Designing an antibody against a DUF4920 protein

Our target is a DUF4920 domain-containing protein from Hymenobacteraceae: MKKHLLPAAVALTLIVGSCTKNAETPQAIAQAPTEKVATYGDTITAEGAITAEKLPSLLASQDSAKAKVATNVLEVCQAKGCWMKVAVEGQEPMRVTFKNYGFFMPKDIVGKEVVFEGVALKDTISVEDQRHFAEDAGKSKEEIAAITKPKPSITFVASGVQVKEGEAKDN

We start from this antibody Fv, numbered sequentially along each chain: VH: EVQLVQSGAEVKKPGESLKISCKGSGYGFLSSYIGWVRQMPGKGLEWMGIISIAYESARYSPSFQGQVTISADKSITTAYLQWSSLKASDTAMYYCARDRADIPLDYWGQGTLVTVSS VL: DIVMTQTPLSSPVTLGQPASISCRSSQSLEHSEGYNLLSWLQQRPGQPPRLLIYDASNRASGVPDRFSGSGAGTDFTLKISRVEAEDVGVYYCMQTLEFPRTFGGGTKVEIK

Structure prediction before any mutation:
């Protein structure tokens, strides 16, 4: 019956029972084939992204250019996730850092596909900075000591990153 | 070698404008940040703000928001700190420093002494 | 803003003896991955500040091993194992966890 317990007991039973039963199924249904992305920094879309090997042509006559790039993660800073290295087809990996250091990457994204947007730059990486990056990547003392020359390079400062949460490659 | 070279000392009167500079060399200036730090005579250090050189976009400590302008010219690897109307209380040493999230403020300029008096 | 409190304000030390400087923050400086984002700076008389220690305990390039940093959470310590004449100056802690970056009030180390 709907005595004085009706407002509380019915509402409580209905809420508790509904939450319990809904908890059984809601995420299983939502697991239908929907591509998952994790977003860091500014919200961006994957639409219109270029491949990283096209960046040198964007920088042919200028020291910086806006770009949106799609590629794969090869390495991540093991200290704070404050940089990543990404694949560039047929070329050395590109170092990506993050605008204002307002966000960092999780360490477990190696091998995943990413899309990022920001500014591509012609730059020179000092010996000191290269050695620090190698330390952060967990390189051996021998590998670090082998770094003796400044390195001209194309680098990238991202304002937003999407990481595809699809299956990561094993190994 | 990483270097940050600041413009020379300034003697100004209240109400005058001023723009001081910090030129970086020997490292990847365009992908880095420059922070500005004030030290009033006989006092400690105060963080004023930071500029992303790649974006030419500054963030300010609340105490300095609207009081100064931080800017950069990436074509000449130079950051700036600017006042539109100086006050006597702006008399201080001003440092620029390279700011990195992993090793913040790891290299410092020599400082620019600004003296504001009539 | 994270408030940084240093003690002592002044540390007169006999040459060759140890010195210890404390820094306390108003909130934990532990980053989400277990790193404590606290730096120590040295300012010798008439010179710009110089980075000594980052991430609470890592010595910056060129810093002698007589300087060591320790601590976690809200409590941090800089130690100089054997004070030398060149160590005279003011030492600042700085939190690097968030903007605005904030400094302690400084500790003056001097030879007595």
């Amino acid at each position: 019956m709907k005595k004085h317990l009706l407002p509380a007991a019915v509402a409580l039973t209905l809420i508790v029972g509904s939450c319990t039963k809904n908890a059984e199924t809601p995420q299983a249904i939502a697991q239908a084939p929907t591509e998952k992305v994790a977003t860091y920094g500014d919200t961006i879309t994957a639409e219109g992204a270029i491949t990283a090997e096209k960046l040198p042509s964007l920088l042919a006559s200028q020291d910086s250019a806006k770009a949106k790039v799609a590629t794969n993660v090869l390495e991540v800073c093991q200290a704070k996730g404050c940089w990543m290295k990404v694949a560039v087809e047929g070329q050395e990996p590109m170092r990506v850092t993050f605008k204002n250091y307002g966000f960092f990457m999780p360490k477990d994204i190696v091998g995943k596909e990413v899309v990022f947007e920001g500014v591509a730059l012609k730059d020179t990486i000092s010996v000191e900075d290269q050695r620090h990056f190698a330390e952060d990547a967990g390189k051996s003392k021998e590998e670090i000591a082998a770094i003796t020359k400044p390195k001209p390079s194309i680098t990238f400062v991202a304002s937003g990153v999407q990481v595809k949460e699809g299956e990561a490659k094993d190994n | 070698e990483v270097q940050l070279v600041q413009s020379g000392a300034e003697v100004k009167k209240p109400g005058e404008s001023l723009k001081i500079s910090c030129k970086g060399s020997g490292y990847g200036f365009l992908s880095s940040y420059i922070g500005w730090v004030r030290q009033m005579p006989g006092k400690g250090l105060e963080w004023m703000g930071i500029i992303s050189i790649a974006y030419e976009s500054a963030r300010y400590s609340p105490s300095f928001q609207g009081q100064v302008t931080i800017s950069a010219d990436k074509s000449i690897t130079t950051a700036y700190l600017q006042w539109s109307s100086l006050k006597a209380s702006d008399t201080a040493m001003y440092y620029c420093a390279r700011d990195r999230a992993d090793i913040p403020l790891d290299y410092w300029g020599q400082g620019t002494l600004v003296t504001v008096s009539s | 803003d994270i408030v940084m409190t240093q003690t002592p304000l002044s540390s007169p030390v006999t040459l060759g003896q140890p010195a210890s400087i404390s820094c306390r923050s108003s909130q934990s400086l532990e980053h989400s991955e277990g790193y404590n984002l606290l730096s120590w700076l040295q300012q010798r008389p008439g010179q710009p500040p110089r980075l000594l220690i980052y991430d609470a305990s890592n010595r910056a390039s060129g810093v002698p091993d007589r300087f060591s940093g320790s601590g976690a959470g809200t409590d941090f310590t800089l130690k100089i194992s054997r004070v030398e004449a060149e160590d005279v100056g003011v030492y600042y802690c700085m939190q690097t966890l968030e903007f605005p970056r904030t400094f302690g009030g400084g500790t003056k180390v001097e030879i007595k």

Every structure here is a model, and every effect on binding is an estimate that no experiment has tested.

We begin with heavy S to D at position 52 and light H to Y at position 31. The serine grazes target N100, and the histidine grazes target K80 and F104. The pair leaves the predicted hold on the target tighter. Heavy D52 rests against target K99 and N100 and hydrogen bonds to the N100 backbone, while light Y31 lies against target K80 and bonds to its backbone. Either new anchor could explain the gain. This design becomes the parent, the best so far, on which we build.

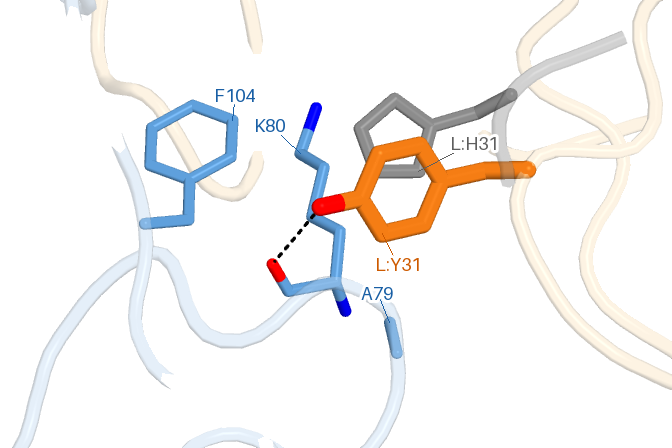
Light H to Y at position 31, with the old side chain gray, the new one orange, and target A79, K80 and F104 blue. Only one of the repeated predictions is pictured each time, with dashes for its possible hydrogen bonds; the text goes by what most predictions agree on, which may be fewer bonds.

Next come heavy G to N at position 26 and heavy Y to L at position 55. The glycine brushes target S126. The tyrosine lies across target K99, V119, V157 and S159, bonding to the strand backbones. In the model, these edits seem to diminish affinity sharply. Heavy N26 finds no lasting partner, and heavy L55 keeps much of the packing but loses the hydrogen bonds. Hydrophobic contact alone may be insufficient here, though the glycine edit could share the blame.

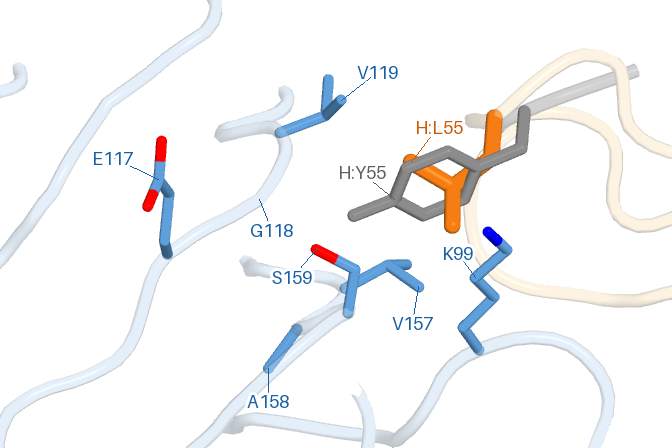
Heavy Y to L at position 55, with target K99, V119, V157 and S159.

Now take heavy D to A at position 52 and light Y back to H at position 31, replacing the side chains bonded to target N100 and K80. This variant shows a loss in predicted affinity. Heavy A52 bonds to target N100 through its own backbone but gives up the packing, and light H31 touches target K80 without a hydrogen bond. At least one of the earlier edits probably matters.

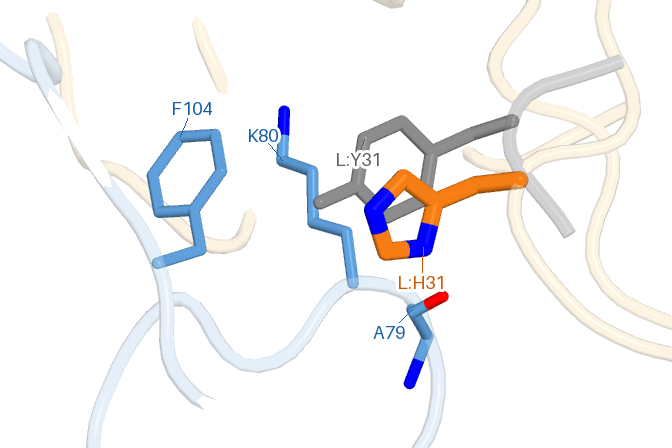
Light Y to H at position 31, with target A79, K80 and F104.

We turn to heavy I to Y at position 50 and heavy D to F at position 102. The isoleucine touches target Y101, and the aspartate sits against target W83 with a salt bridge to R95. The modeled hold comes out looser than the parent's. Heavy Y50 bonds to the target N100 backbone, but heavy F102 makes no stable contact. A phenyl ring cannot replace a charge pair, which is a likely cost.

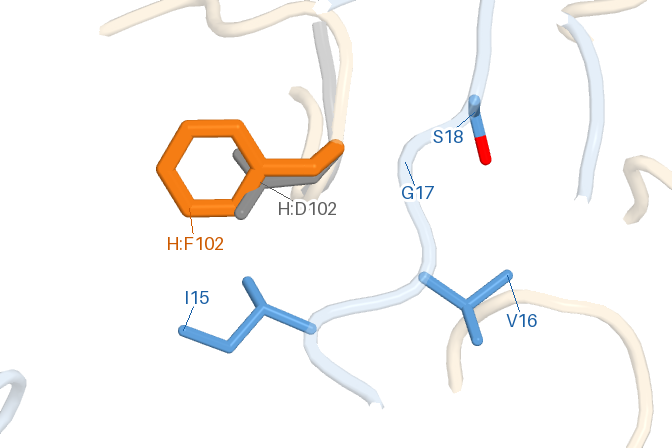
Heavy D to F at position 102, with the old binder overlaid on the new pose and target I15, V16, G17 and S18 drawn.

Consider heavy Y to H at position 27 and heavy F to Y at position 29. Both old rings skim target D123, the tyrosine also T124, S126 and D129. These edits seem to leave predicted affinity intact. Heavy H27 meets target I125 and heavy Y33 gains bonds to the target backbone, while heavy R98 loses its salt bridge to target D129. The changes may cancel, and we keep the parent.

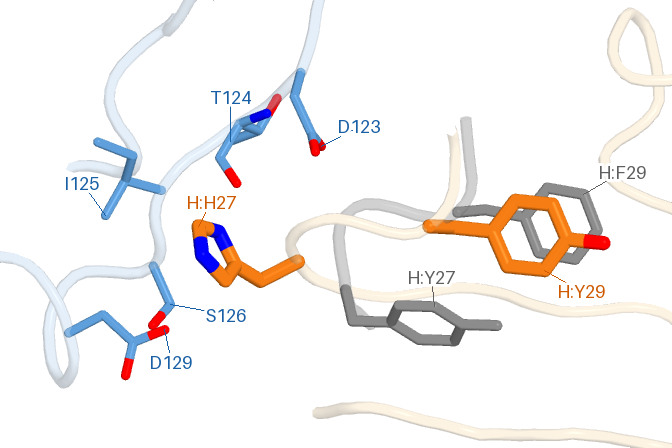
Heavy Y to H at position 27 and F to Y at position 29, with target D123, T124, I125 and D129.

The next edit is heavy P to Y at position 104, where the proline has no regular partner on the target. Here we get a gain in computed affinity. The new ring settles against target Y101 and the light L97 backbone bonds to target K80, although heavy D99 and A101 give up backbone bonds to target Y101. The benefit may come from aromatic packing or from freeing the loop of proline's constraint. We carry this edit forward.

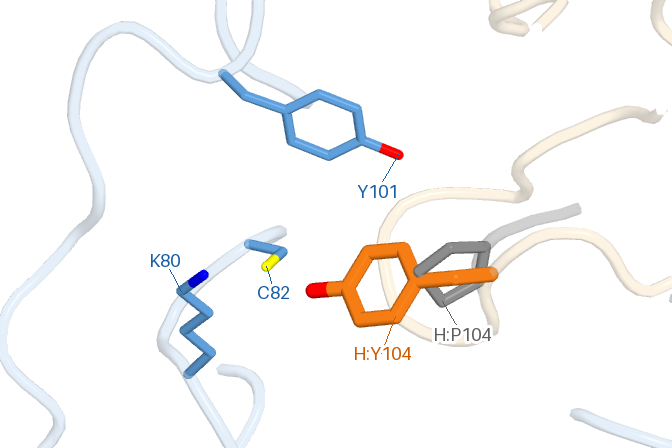
Heavy P to Y at position 104, with target K80, C82 and Y101.

Light A to L at position 60 also replaces a residue with no consistent target contact. It leaves the predicted hold about as it was. The leucine finds no partner either, which probably explains the result, even though heavy D102 loses its salt bridge to target R95. The parent stays.

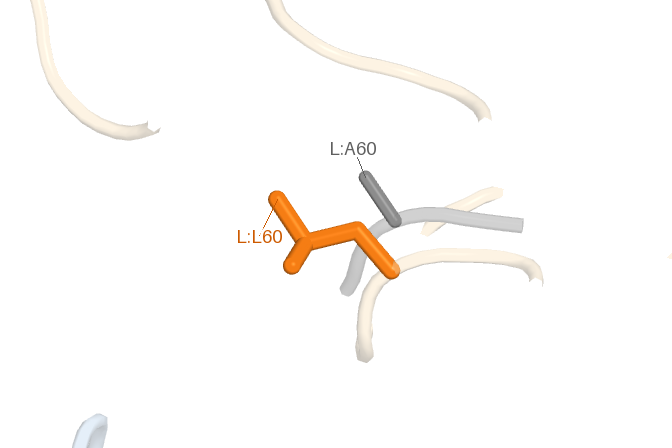
Light A to L at position 60, with no target residue near enough to draw.

Now we combine heavy A to G at position 101, heavy D to E at position 102 and light R to W at position 101. The alanine lightly touches target C82, W83, R95, T97 and Y101. The aspartate engages target W83, R95 and H132, and the arginine grazes target Y101. Together the edits seem to enhance predicted affinity. Heavy G101 remains a light contact, heavy E102 keeps the bridge to target R95 and now leans on H132, and light W101 meets target Y101 as heavy Y104 lets go of it. Extra reach, loop flexibility and the indole ring could each contribute. All three edits enter the parent.

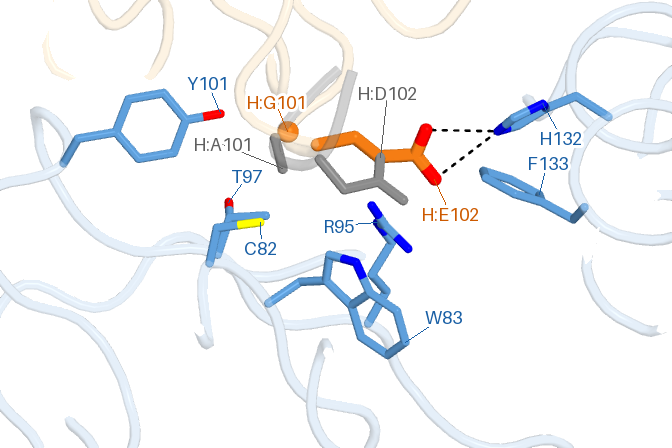
Heavy D to E at position 102 and A to G at position 101, with target W83, R95, Y101 and H132.

Suppose we change heavy E back to D at position 102 and heavy Y back to P at position 104. The glutamate spans target R95 and H132, while the tyrosine now only brushes H132. The predicted hold becomes looser. Heavy D102 keeps the salt bridge but loses target H132, as does heavy R100, and the proline makes no lasting contact. A shorter acid, a stiffer loop or both may be responsible.

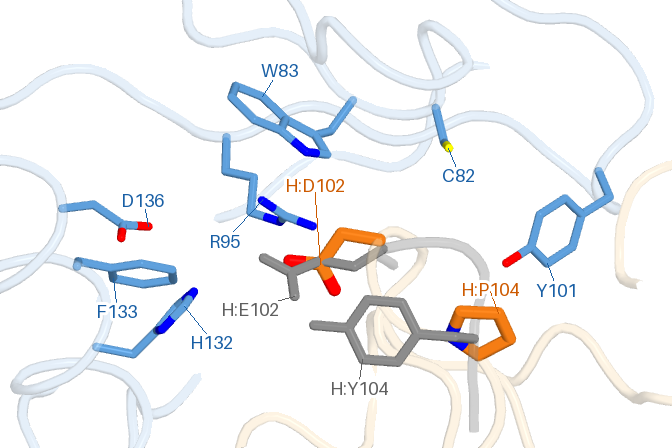
Heavy E to D at position 102 and Y to P at position 104, with target R95, Y101 and H132.

What about heavy R to L at position 100? The arginine forms a salt bridge with target D129, bonds to H132 and lies along H132 and F133. The edit appears to diminish modeled affinity. Leucine loses all these helix contacts and makes only a backbone bond to target R95. This helix apparently suits a long side chain with a positive tip.

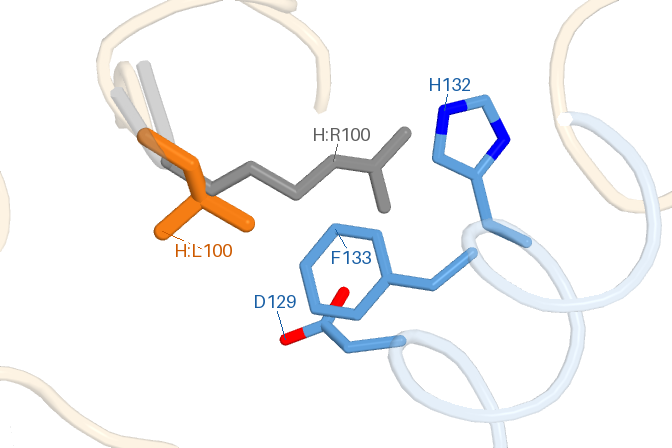
Heavy R to L at position 100, with target D129, H132 and F133.

Next door we try heavy G to V at position 101, where glycine sits just within reach of target C82, W83, R95, T97 and Y101. The prediction for this variant is a loss in affinity. Valine presses against target C82, T97 and Y101 and makes a backbone bond to R95, but heavy R100 loses its bond to target H132, and heavy G28 and S31 lose bonds too. Filling this space may nudge other residues out of position.

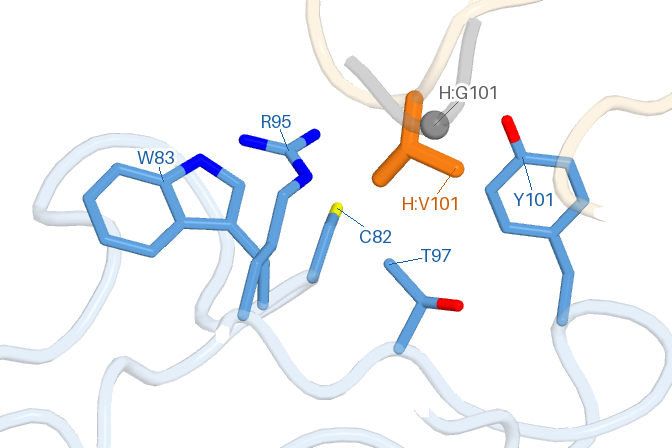
Heavy G to V at position 101, with target C82, R95, T97 and Y101.

Another design pairs heavy S to N at position 31 with heavy E to D at position 102. The serine bonds to target D123 and T155, and the glutamate to target R95 and H132. The pair leaves the computed hold looser. Heavy N31 trades target D123 for T97, L121 and V157, and heavy D102 trades target H132 for W83. Both designs that shorten this glutamate lose H132 contacts, which suggests that its length matters, though neither isolates it.

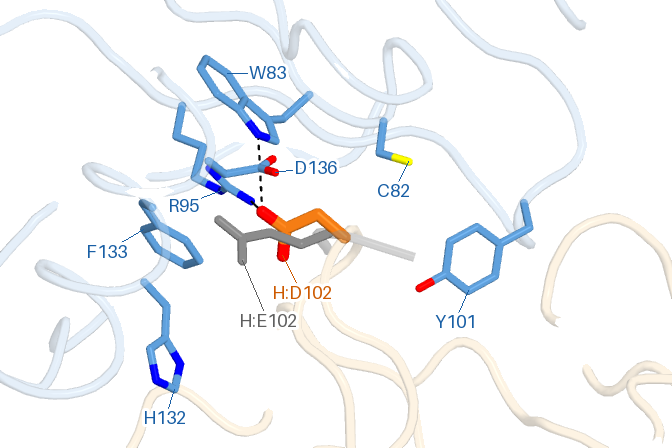
Heavy E to D at position 102, with target W83, R95 and H132.

We move to heavy G to D at position 28 and light Y to I at position 54. The glycine backbone bonds to target D123 and T124, while the framework tyrosine rests on target H132 and bonds to D136. Predicted affinity seems to fall steeply. Heavy D28 loses the backbone bonds and puts its negative charge against target D123, and light I54 no longer engages the helix. Repulsion and the missing tyrosine are both plausible causes.

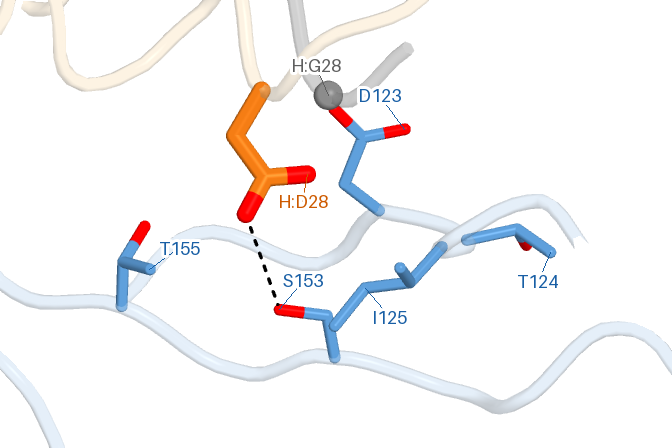
Heavy G to D at position 28, with target D123, T124 and T155.

Then come heavy D to Q at position 99, heavy G to A at position 101 and light E to D at position 33. The aspartate touches and bonds to target Y101, the glycine skims the patch around target C82, and the glutamate grazes target K107. For this variant, the model gives a loss in affinity. Heavy Q99 hardly reaches target Y101 and light D33 has no firm contact, although heavy A101 meets target C82 and makes a backbone bond to Y101. Losing the aspartate's bond may matter, but we cannot separate the edits.

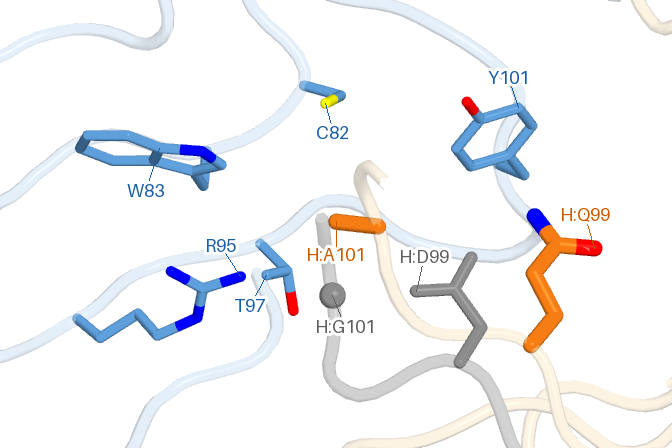
Heavy G to A at position 101 and D to Q at position 99, with target C82, T97 and Y101.

Now try heavy Y to P at position 33 and light S to Q at position 32. The tyrosine bonds to the target F98 backbone and touches Y101. The serine bonds to target K107 and the backbones of Q78 and A79. The predicted hold stays about where it was. Heavy P33 still touches target Y101, and light Q32 bonds to target K107 through its backbone. New contacts from heavy I50, A54 and Y55 may offset the lost bonds. We keep the parent.

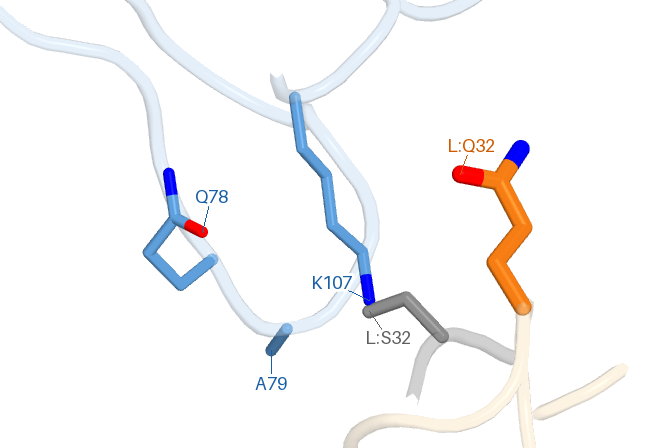
Light S to Q at position 32, with target Q78, A79 and K107.

Here we make heavy S to R at position 57, light Y to R at position 31 and light Y to A at position 54. The serine bonds to target N100, light Y31 lies against target K80, and light Y54 holds target H132 and D136. The edits seem to diminish computed affinity greatly. Heavy R57 only grazes target N100, and both light positions lose their contacts. Arginine may be unwelcome beside a lysine, and removing light Y54 again accompanies a large drop, though always alongside other edits.

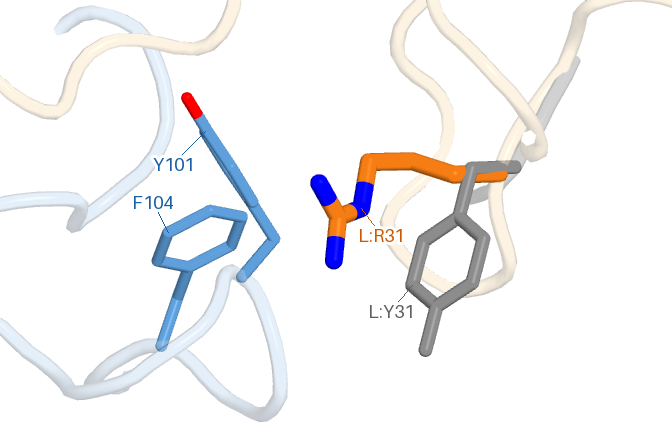
Light Y to R at position 31, with the old binder overlaid on the new pose and target Y101 and F104 drawn.

Take heavy G to L at position 28, again replacing the glycine whose backbone bonds to target D123 and T124. This variant brings a predicted loss in affinity. Leucine lies against target D123, T124, I125 and T155, yet those backbone bonds disappear. Since aspartate loses them too, a side chain here probably obstructs the close approach that glycine allows.

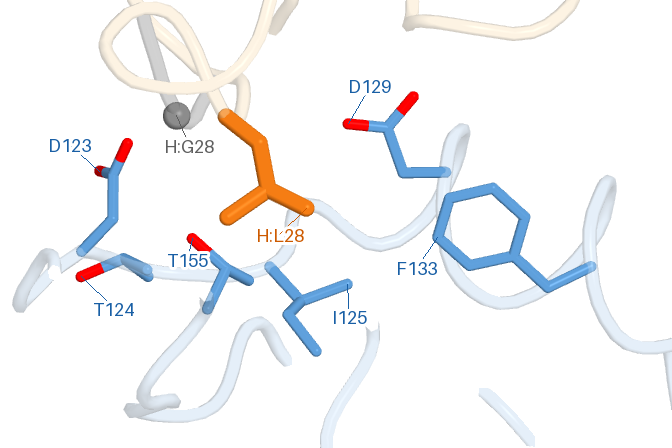
Heavy G to L at position 28, with target D123, T124, I125 and T155.

The best design overall therefore carries heavy D52, G101, E102 and Y104 with light Y31 and W101. Its interface is modeled with confidence, and it is predicted to bind far better than the starting antibody.

Here is its sequence: VH: EVQLVQSGAEVKKPGESLKISCKGSGYGFLSSYIGWVRQMPGKGLEWMGIIDIAYESARYSPSFQGQVTISADKSITTAYLQWSSLKASDTAMYYCARDRGEIYLDYWGQGTLVTVSS VL: DIVMTQTPLSSPVTLGQPASISCRSSQSLEYSEGYNLLSWLQQRPGQPPRLLIYDASNRASGVPDRFSGSGAGTDFTLKISRVEAEDVGVYYCMQTLEFPWTFGGGTKVEIK

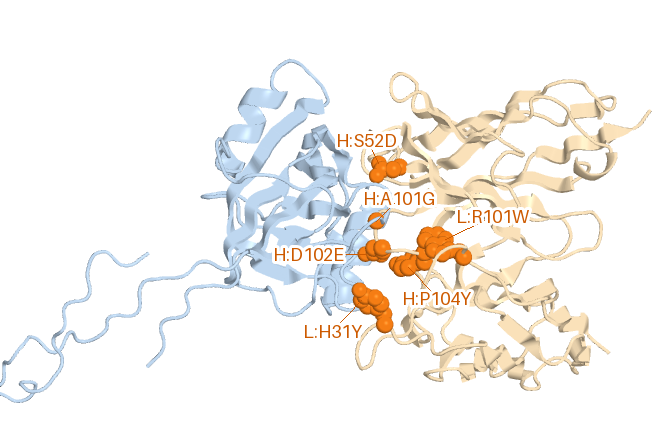
The whole final complex, with the target pale blue, the binder pale orange and side chains that differ from the start as orange spheres.

So what does this target want? Along its helix, the predictions favor arginine at heavy 100 for target D129, H132 and F133, and probably glutamate at heavy 102 to span target R95 and H132. They favor glycine at heavy 28 and 101, and tyrosine over proline at heavy 104.

On the less direct evidence of combined edits, they favor aromatic side chains at heavy Y55 on the target strands, light Y54 on the helix, light Y31 on target K80 and light W101 on target Y101. They also favor short polar side chains, heavy D52, S57 and D99, bonding to the target loop at N100 and Y101.

The predictions argue against an acid at heavy 28 beside target D123, an arginine at light 31 near target K80, and aliphatic replacements for heavy Y55, heavy R100 or light Y54. They also argue against bulk at the two glycines, where added packing comes with lost hydrogen bonds and weaker expected binding.